The target is a 7TM-DISM receptor extracellular domain-containing protein from Bacteroidota, possibly just one domain of it, and the binder is a 112-residue nanobody.

Target sequence: MAKLLLYTLILFSATVQAQSYDKWEIYQNRKEVSSFNNKKETSDERRVLLLNRFLEGPGFFVIEFQPAAEQAEWIRTIAFYDSTDKPIREYNNTLFLQIHNSEIAGIMEGRQKVRVYSWAVPKDPALAATVRVRRLLLCTLYTR

Starting nanobody: EVQLVESGGGLVQAGGSLRLSCVASGIDISKYLMAWYRQPPGNERDWVATIFKRHTNYADSVKGRFTVSRDNAKNTLYLQMNSLEPEDTATYYCWDSSTNIWGQGTLVTVSS

Backbone model:
Amino acid sequence: MAKLLLYTLILFSATVQAQSYDKWEIYQNRKEVSSFNNKKETSDERRVLLLNRFLEGPGFFVIEFQPAAEQAEWIRTIAFYDSTDKPIREYNNTLFLQIHNSEIAGIMEGRQKVRVYSWAVPKDPALAATVRVRRLLLCTLYTR
Amino acid sequence: EVQLVESGGGLVQAGGSLRLSCVASGIDISKYLMAWYRQPPGNERDWVATIFKRHTNYADSVKGRFTVSRDNAKNTLYLQMNSLEPEDTATYYCWDSSTNIWGQGTLVTVSS
């Protein structure tokens, strides 16, 4: 009895592989231009060059968030900020942001760089009032 | 050489349904963002739907009526169009993000 229960617990824990940290993927059309996770969170700025030929054509800028834990009770925002730390555009309640290249071109218009952040807050307003929001810098967007 | 060939267009009454197909050759559509666009008569080409990995997205005007899917074994992209309205009248195009290539289009006409 005890040996069978221990064997079962070992097998169960070996087959239940949860992602241990959050993962982010960023694409410009077909090209993955950045991929990272929280386990290797370094101070290095992730720079993404947006190519004009993609911005002028059909297609999409994509950010995918693959959370380590269930996100049902959280509202995740992905947001674009200018060089003076003022918001340009916010996308609320999303783990998969797909925006047309013309919209990204509008975000970048007249700007040398744009910082992309993400954060999450609890859906419960009472709990949300007790949480200090910390912005994660996903990347810095440049154009040419 | 990449080729995209749309089919399944035709004349349909309002409230009806059609299923469009886009057969691809020269690429593996399972690996890339694929999209449907449409061009209404006298207008610009508008986005309709995308599929990438397990994610599908739709223009607001078609949400709940249209469904994008793919059959990886047949290398074919589909657009199921239900509850069609006259405003859905357009030439429908398949688009491949990996090569930025369009198909030739298939005409859908929705009569009232």

The site is a strand surface carrying target Y27, F60, E64, F96 and Q98, bordered by loops holding R30, P58 and G59. Numbering is sequential along each chain, not an antibody scheme. All structures and binding outcomes here are computational estimates, and none has been measured. Each mutant is built on the best design so far, called the reference.

## Mutant 1: T50P, H55W

In CDR2, T50 rests against target F60 and hydrogen-bonds to target Q98, while H55 hydrogen-bonds to target E64 and contacts F96. The predicted effect of T50P with H55W on binding is positive, so this becomes the reference.

Both hydrogen bonds go, but the nonpolar contacts stay, and binder A35 and Y37 now reach target F60. Better burial of that ring may outweigh the polar losses.

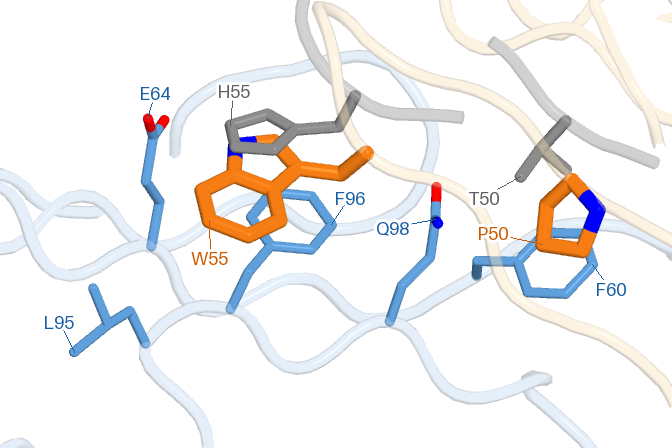
H55W and T50P near target F60, E64, F96 and Q98, with old side chains gray, new ones orange and target residues blue. Each close-up shows one of several predicted models, with close polar atoms joined by dashes; the text counts only contacts that most of the models share.

## Mutant 2: W55N, S98E

W55 lies against target F96, and S98 in CDR3 makes a backbone hydrogen bond to target R30. Given W55N and S98E, the binder is expected to bind better, and both carry forward.

N55 keeps the F96 contact and adds a backbone hydrogen bond to target Q98. Binder K53 and N57 regain hydrogen bonds to target Y27 and Q98. E98 only grazes R30, so the CDR2 network seems the likelier explanation.

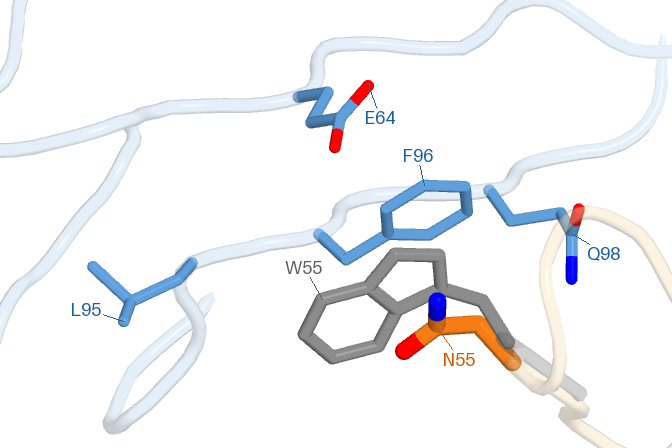
W55N beside target E64, F96 and Q98.

## Mutant 3: P50T, K53G

P50 contacts target F60 and Q98, and K53 forms salt bridges with target E25 and E64 and a hydrogen bond to Y27. As a result of P50T and K53G, much predicted affinity is lost.

No reliable complex emerges. The starting design docks with T50, so suspicion falls on removing the lysine's charge.

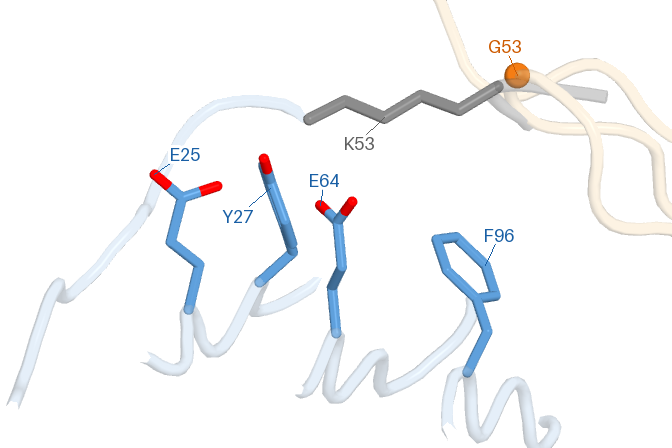
K53G overlaid on the reference pose, near target E25, Y27 and E64.

## Mutant 4: L33V, A35S, N100S

L33 and A35 in CDR1 touch target F60, while N100 in CDR3 skims target P58. The L33V, A35S, N100S variant's modelled binding is far weaker than the reference's.

The new residues keep those contacts, but binder N55 loses its bond to target Q98. Smaller or more polar side chains may cover F60 less well, though the contacts hardly explain so large a drop.

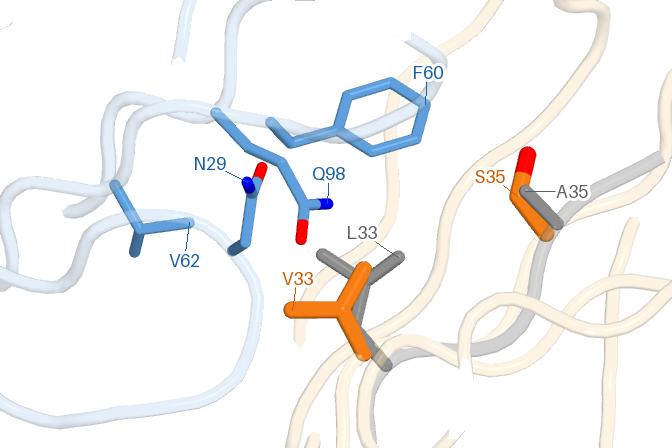
L33V and A35S around target F60 and V62.

## Mutant 5: F52G, K53Q

F52 sits against target Y27, V62 and F96, and K53 pairs with target E25 and E64. Introducing F52G and K53Q sharply decreases predicted affinity.

The model cannot place this binder with confidence. Losing a large side chain and a positive charge together probably leaves CDR2 little to grip with.

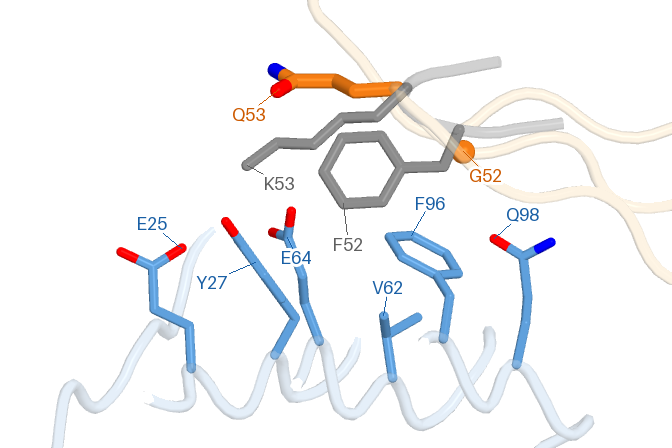
K53Q and F52G overlaid on the reference pose, near target E25, Y27, E64 and F96.

## Mutant 6: F52K, S97D, E98Q

F52 covers target Y27, V62 and F96, while S97 and, faintly, E98 touch target R30. The computed effect of F52K, S97D and E98Q is positive, making this the new reference.

K52 forms a salt bridge with target E64, which binder K53 now only brushes. D97 contacts target N29 and R30 and hydrogen-bonds to the R30 backbone, while binder Q98 stays peripheral. Either new polar anchor could account for the gain.

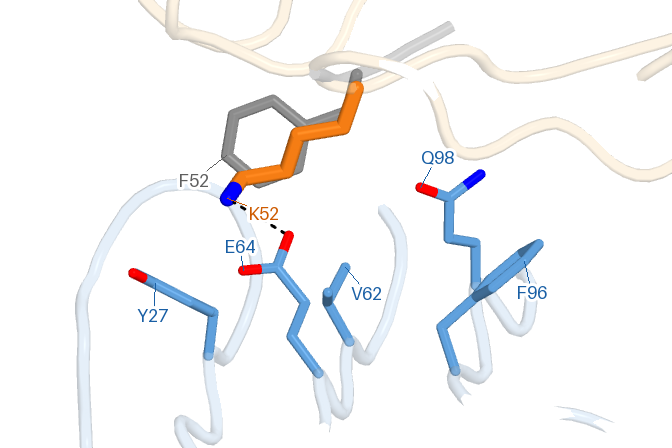
F52K among target Y27, V62, E64 and F96.

## Mutant 7: P50H, W95Q

P50 touches target F60, and W95 in CDR3 spans target P58, G59 and F60. With P50H and W95Q, the binder is expected to bind far worse.

Its placement is uncertain. Both mutations put polar groups against a nonpolar patch, a likely mismatch.

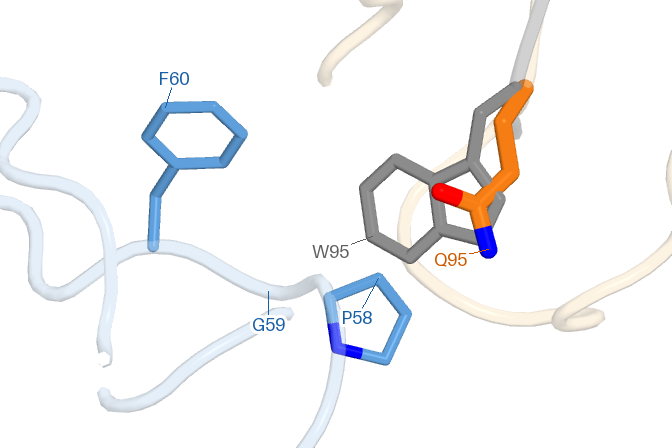
W95Q overlaid on the reference pose, by target P58, G59 and F60.

## Mutant 8: T56V, W95H

T56 in CDR2 grazes target F96 and Q98, and W95 covers the target's P58 to F60 stretch. T56V and W95H bring a large loss of predicted affinity.

No dependable pose results. Histidine is aromatic, but probably too small and polar to replace tryptophan here.

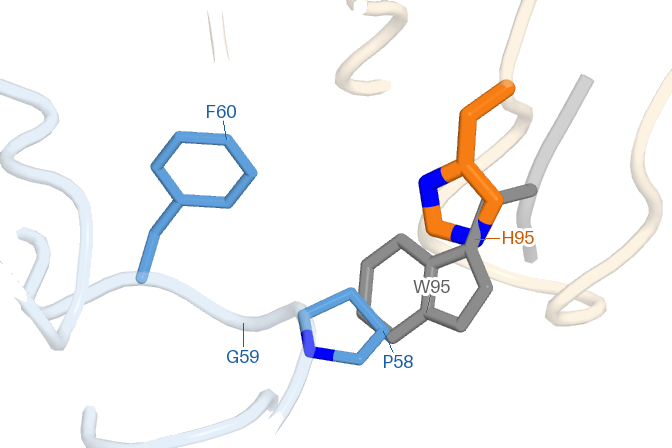
W95H next to target P58, G59 and F60.

## Mutant 9: L33F, N55T

L33 contacts target F60, and N55 touches target F96 and bonds to Q98. The L33F, N55T variant's computed binding is much weaker than the reference's.

F33 meets target V62 instead, and T55 nearly loses contact. Binder K52 loses its salt bridge and N57 its hydrogen bond to target Q98. The bulky ring may push the interface out of register.

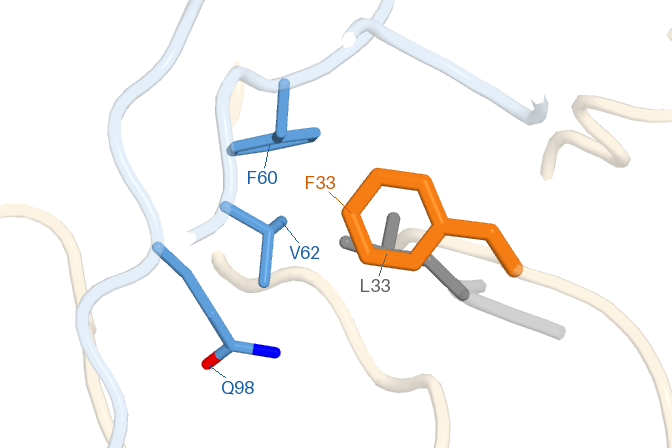
L33F near target F60, V62 and Q98.

## Mutant 10: K53R, N55T

K53 brushes target E64, and N55 engages target F96 and Q98. Introducing K53R and N55T decreases predicted affinity.

R53 finds no steady partner, and binder N57 again loses its bond to target Q98. T55 keeps both of N55's interactions this time, which suggests L33F drives much of the previous mutant's larger drop.

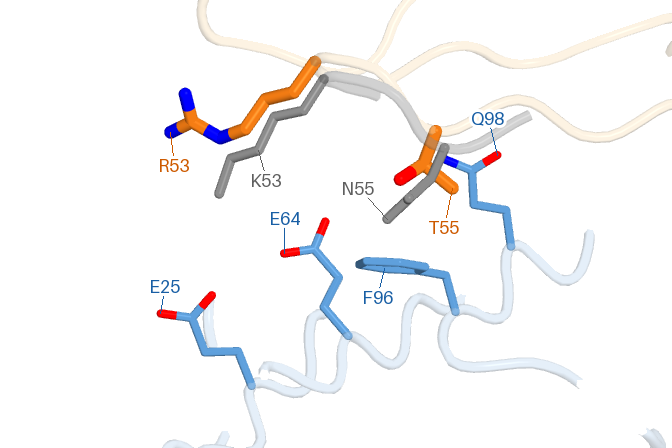
N55T and K53R near target E25, E64, F96 and Q98.

## Mutant 11: I51F, D97F

I51 in CDR2 hardly reaches target Q98, whereas D97 holds the target's N29 and R30 loop. The predicted effect of I51F and D97F is strongly negative.

The complex is not confidently modelled. Phenylalanine offers that polar loop no side-chain hydrogen bond, and extra bulk at 51 could distort CDR2.

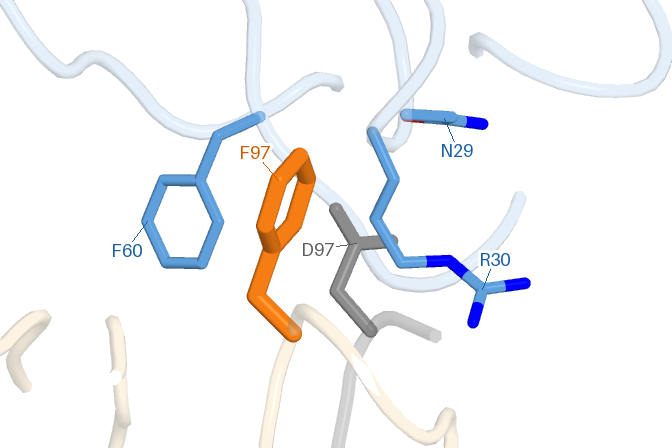
D97F beside target N29 and R30.

## Mutant 12: L33A, N100E

L33 leans on target F60, and N100 sits at the fringe of target P58. Given L33A and N100E, the binder will likely bind far worse.

No trustworthy pose appears. Alanine plausibly leaves a gap beside F60, although the added charge may contribute.

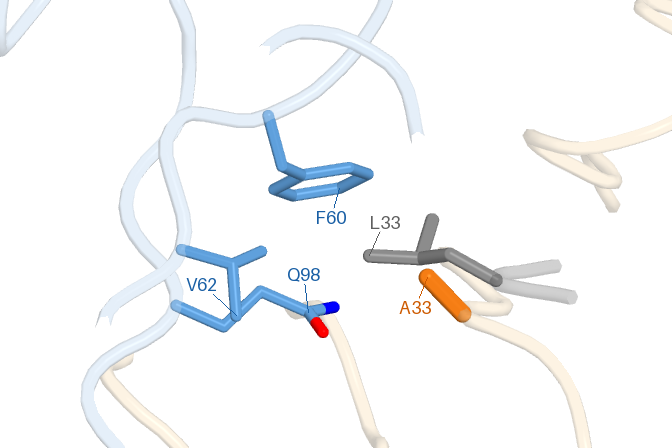
L33A near target F60 and V62.

## Mutant 13: K53Y, N57Y

K53 grazes target E64, and N57 in CDR2 hydrogen-bonds to target Q98, including its backbone. As a result of K53Y and N57Y, predicted affinity falls steeply.

Y53 makes only faint contacts. Y57 rests on target Q98 and hydrogen-bonds to E103 instead, apparently a poor trade for asparagine's short-range bonds.

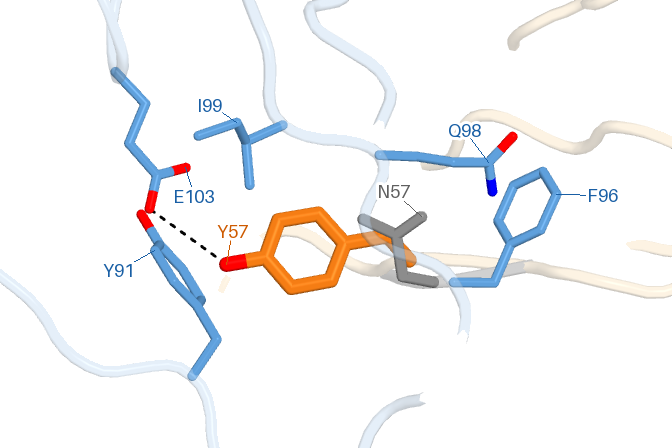
N57Y near target F96, Q98 and E103.

## Mutant 14: Y32F, N55L, D97G

Y32 in CDR1 touches target R30, N55 bonds to target Q98, and D97 bonds to the R30 backbone. The Y32F, N55L, D97G variant's modelled binding is far below the reference's.

Its pose is unresolved. Each mutation removes a polar group, possibly loosening both ends of the interface.

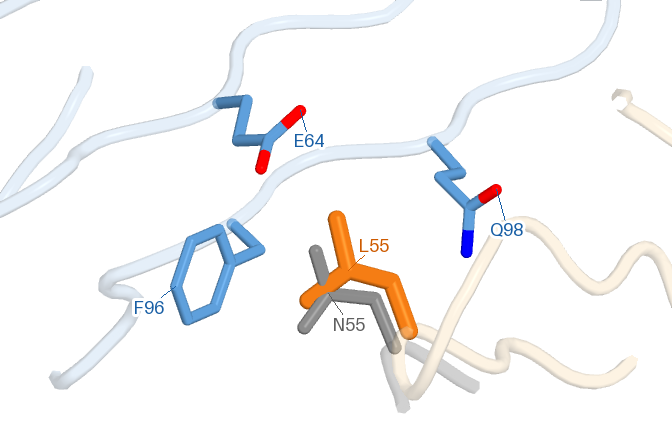
N55L beside target E64, F96 and Q98.

## Mutant 15: P50G, Q98N

P50 sits against target F60, while binder Q98 only skims target R30. Introducing P50G and Q98N greatly decreases predicted affinity.

The model settles on no convincing arrangement. Glycine removes both proline's nonpolar surface and its rigidity, making it the likelier cause.

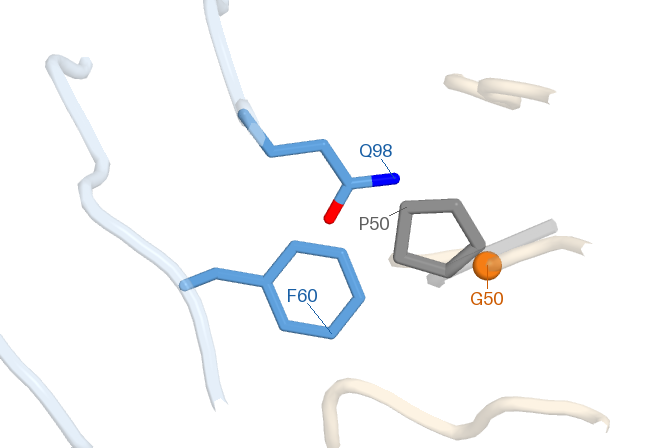
P50G near target F60 and Q98.

## Mutant 16: K52S, N57I, D97S

K52 pairs with target E64, N57 bonds to target Q98, and D97 bonds to target R30. The computed effect of K52S, N57I and D97S is heavily negative.

No reliable docking emerges, probably because the main polar anchors all change at once.

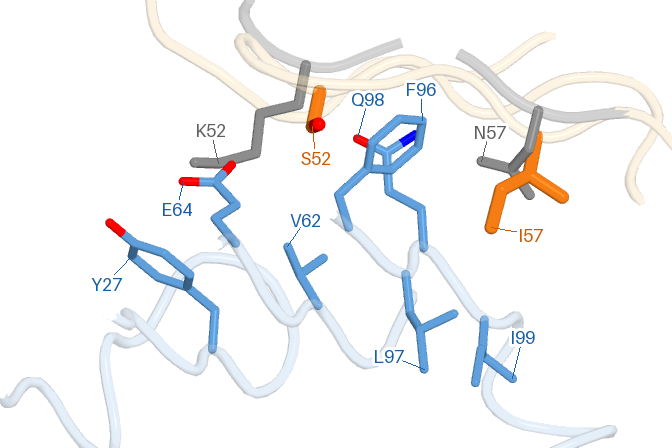
K52S and N57I overlaid on the reference pose, near target E64, F96 and Q98.

## Mutant 17: K52S, K53F

K52 forms the salt bridge to target E64, which K53 merely brushes. With K52S and K53F, the binder is expected to bind worse.

S52 hydrogen-bonds to target E64 and Q98, F53 stays marginal, and binder N57 loses its bond to target Q98. Binder R54 takes over the salt bridge, which may cushion the loss.

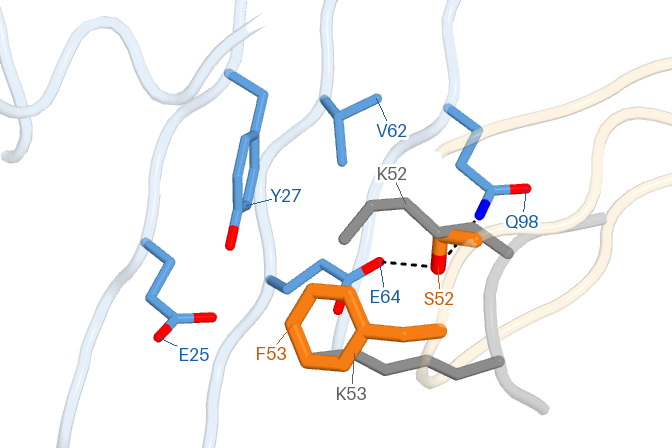
K52S and K53F near target Y27, E64 and Q98.

## Mutant 18: I51Q, W95V

I51 lies at the edge of target Q98, and W95 covers target P58, G59 and F60. I51Q and W95V cost a great deal of predicted affinity.

The pose is again uncertain. Valine is nonpolar but probably too small for this patch, and glutamine may unsettle CDR2.

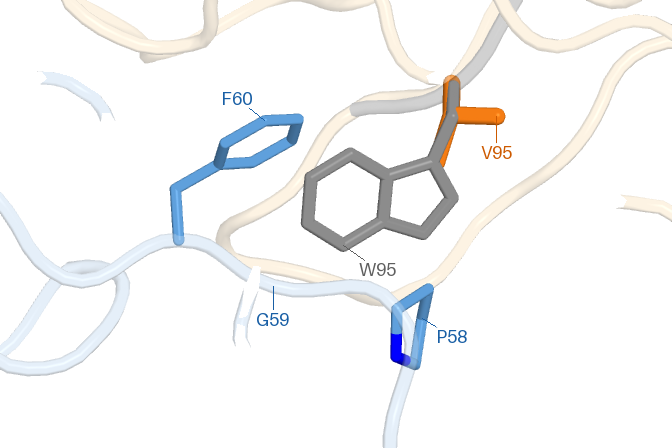
W95V overlaid on the reference pose, by target P58, G59 and F60.

## The resulting design

The best design is mutant 6, which differs from the start by T50P, F52K, H55N, S97D and S98Q. It has a confidently modelled interface and is predicted to bind far better than the starting nanobody.

Final sequence: EVQLVESGGGLVQAGGSLRLSCVASGIDISKYLMAWYRQPPGNERDWVAPIKKRNTNYADSVKGRFTVSRDNAKNTLYLQMNSLEPEDTATYYCWDDQTNIWGQGTLVTVSS

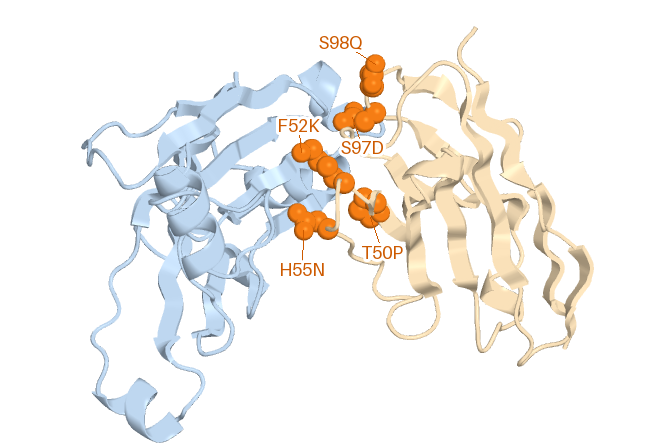
The whole final complex, with the target pale blue, the binder pale orange and side chains that differ from the start as orange spheres.

## What this target wants

The predictions favor close nonpolar cover over target P58, G59 and F60. That means tryptophan at binder 95, leucine at 33, alanine at 35 and proline at 50, supported by framework Y37, W47 and W102.

Around that core, they favor a positive CDR2 side chain reaching target E64, best supplied here by K52. They also favor asparagines at binder 55 and 57 to hydrogen-bond with target Q98, and aspartate at 97 against the target's N29 and R30 loop.

The predictions argue against shrinking binder W95, resizing L33, putting bulky or nonpolar residues at 57 or 97, and stripping positive charge from CDR2. Every mutant combines mutations, so these single-position preferences remain inferences.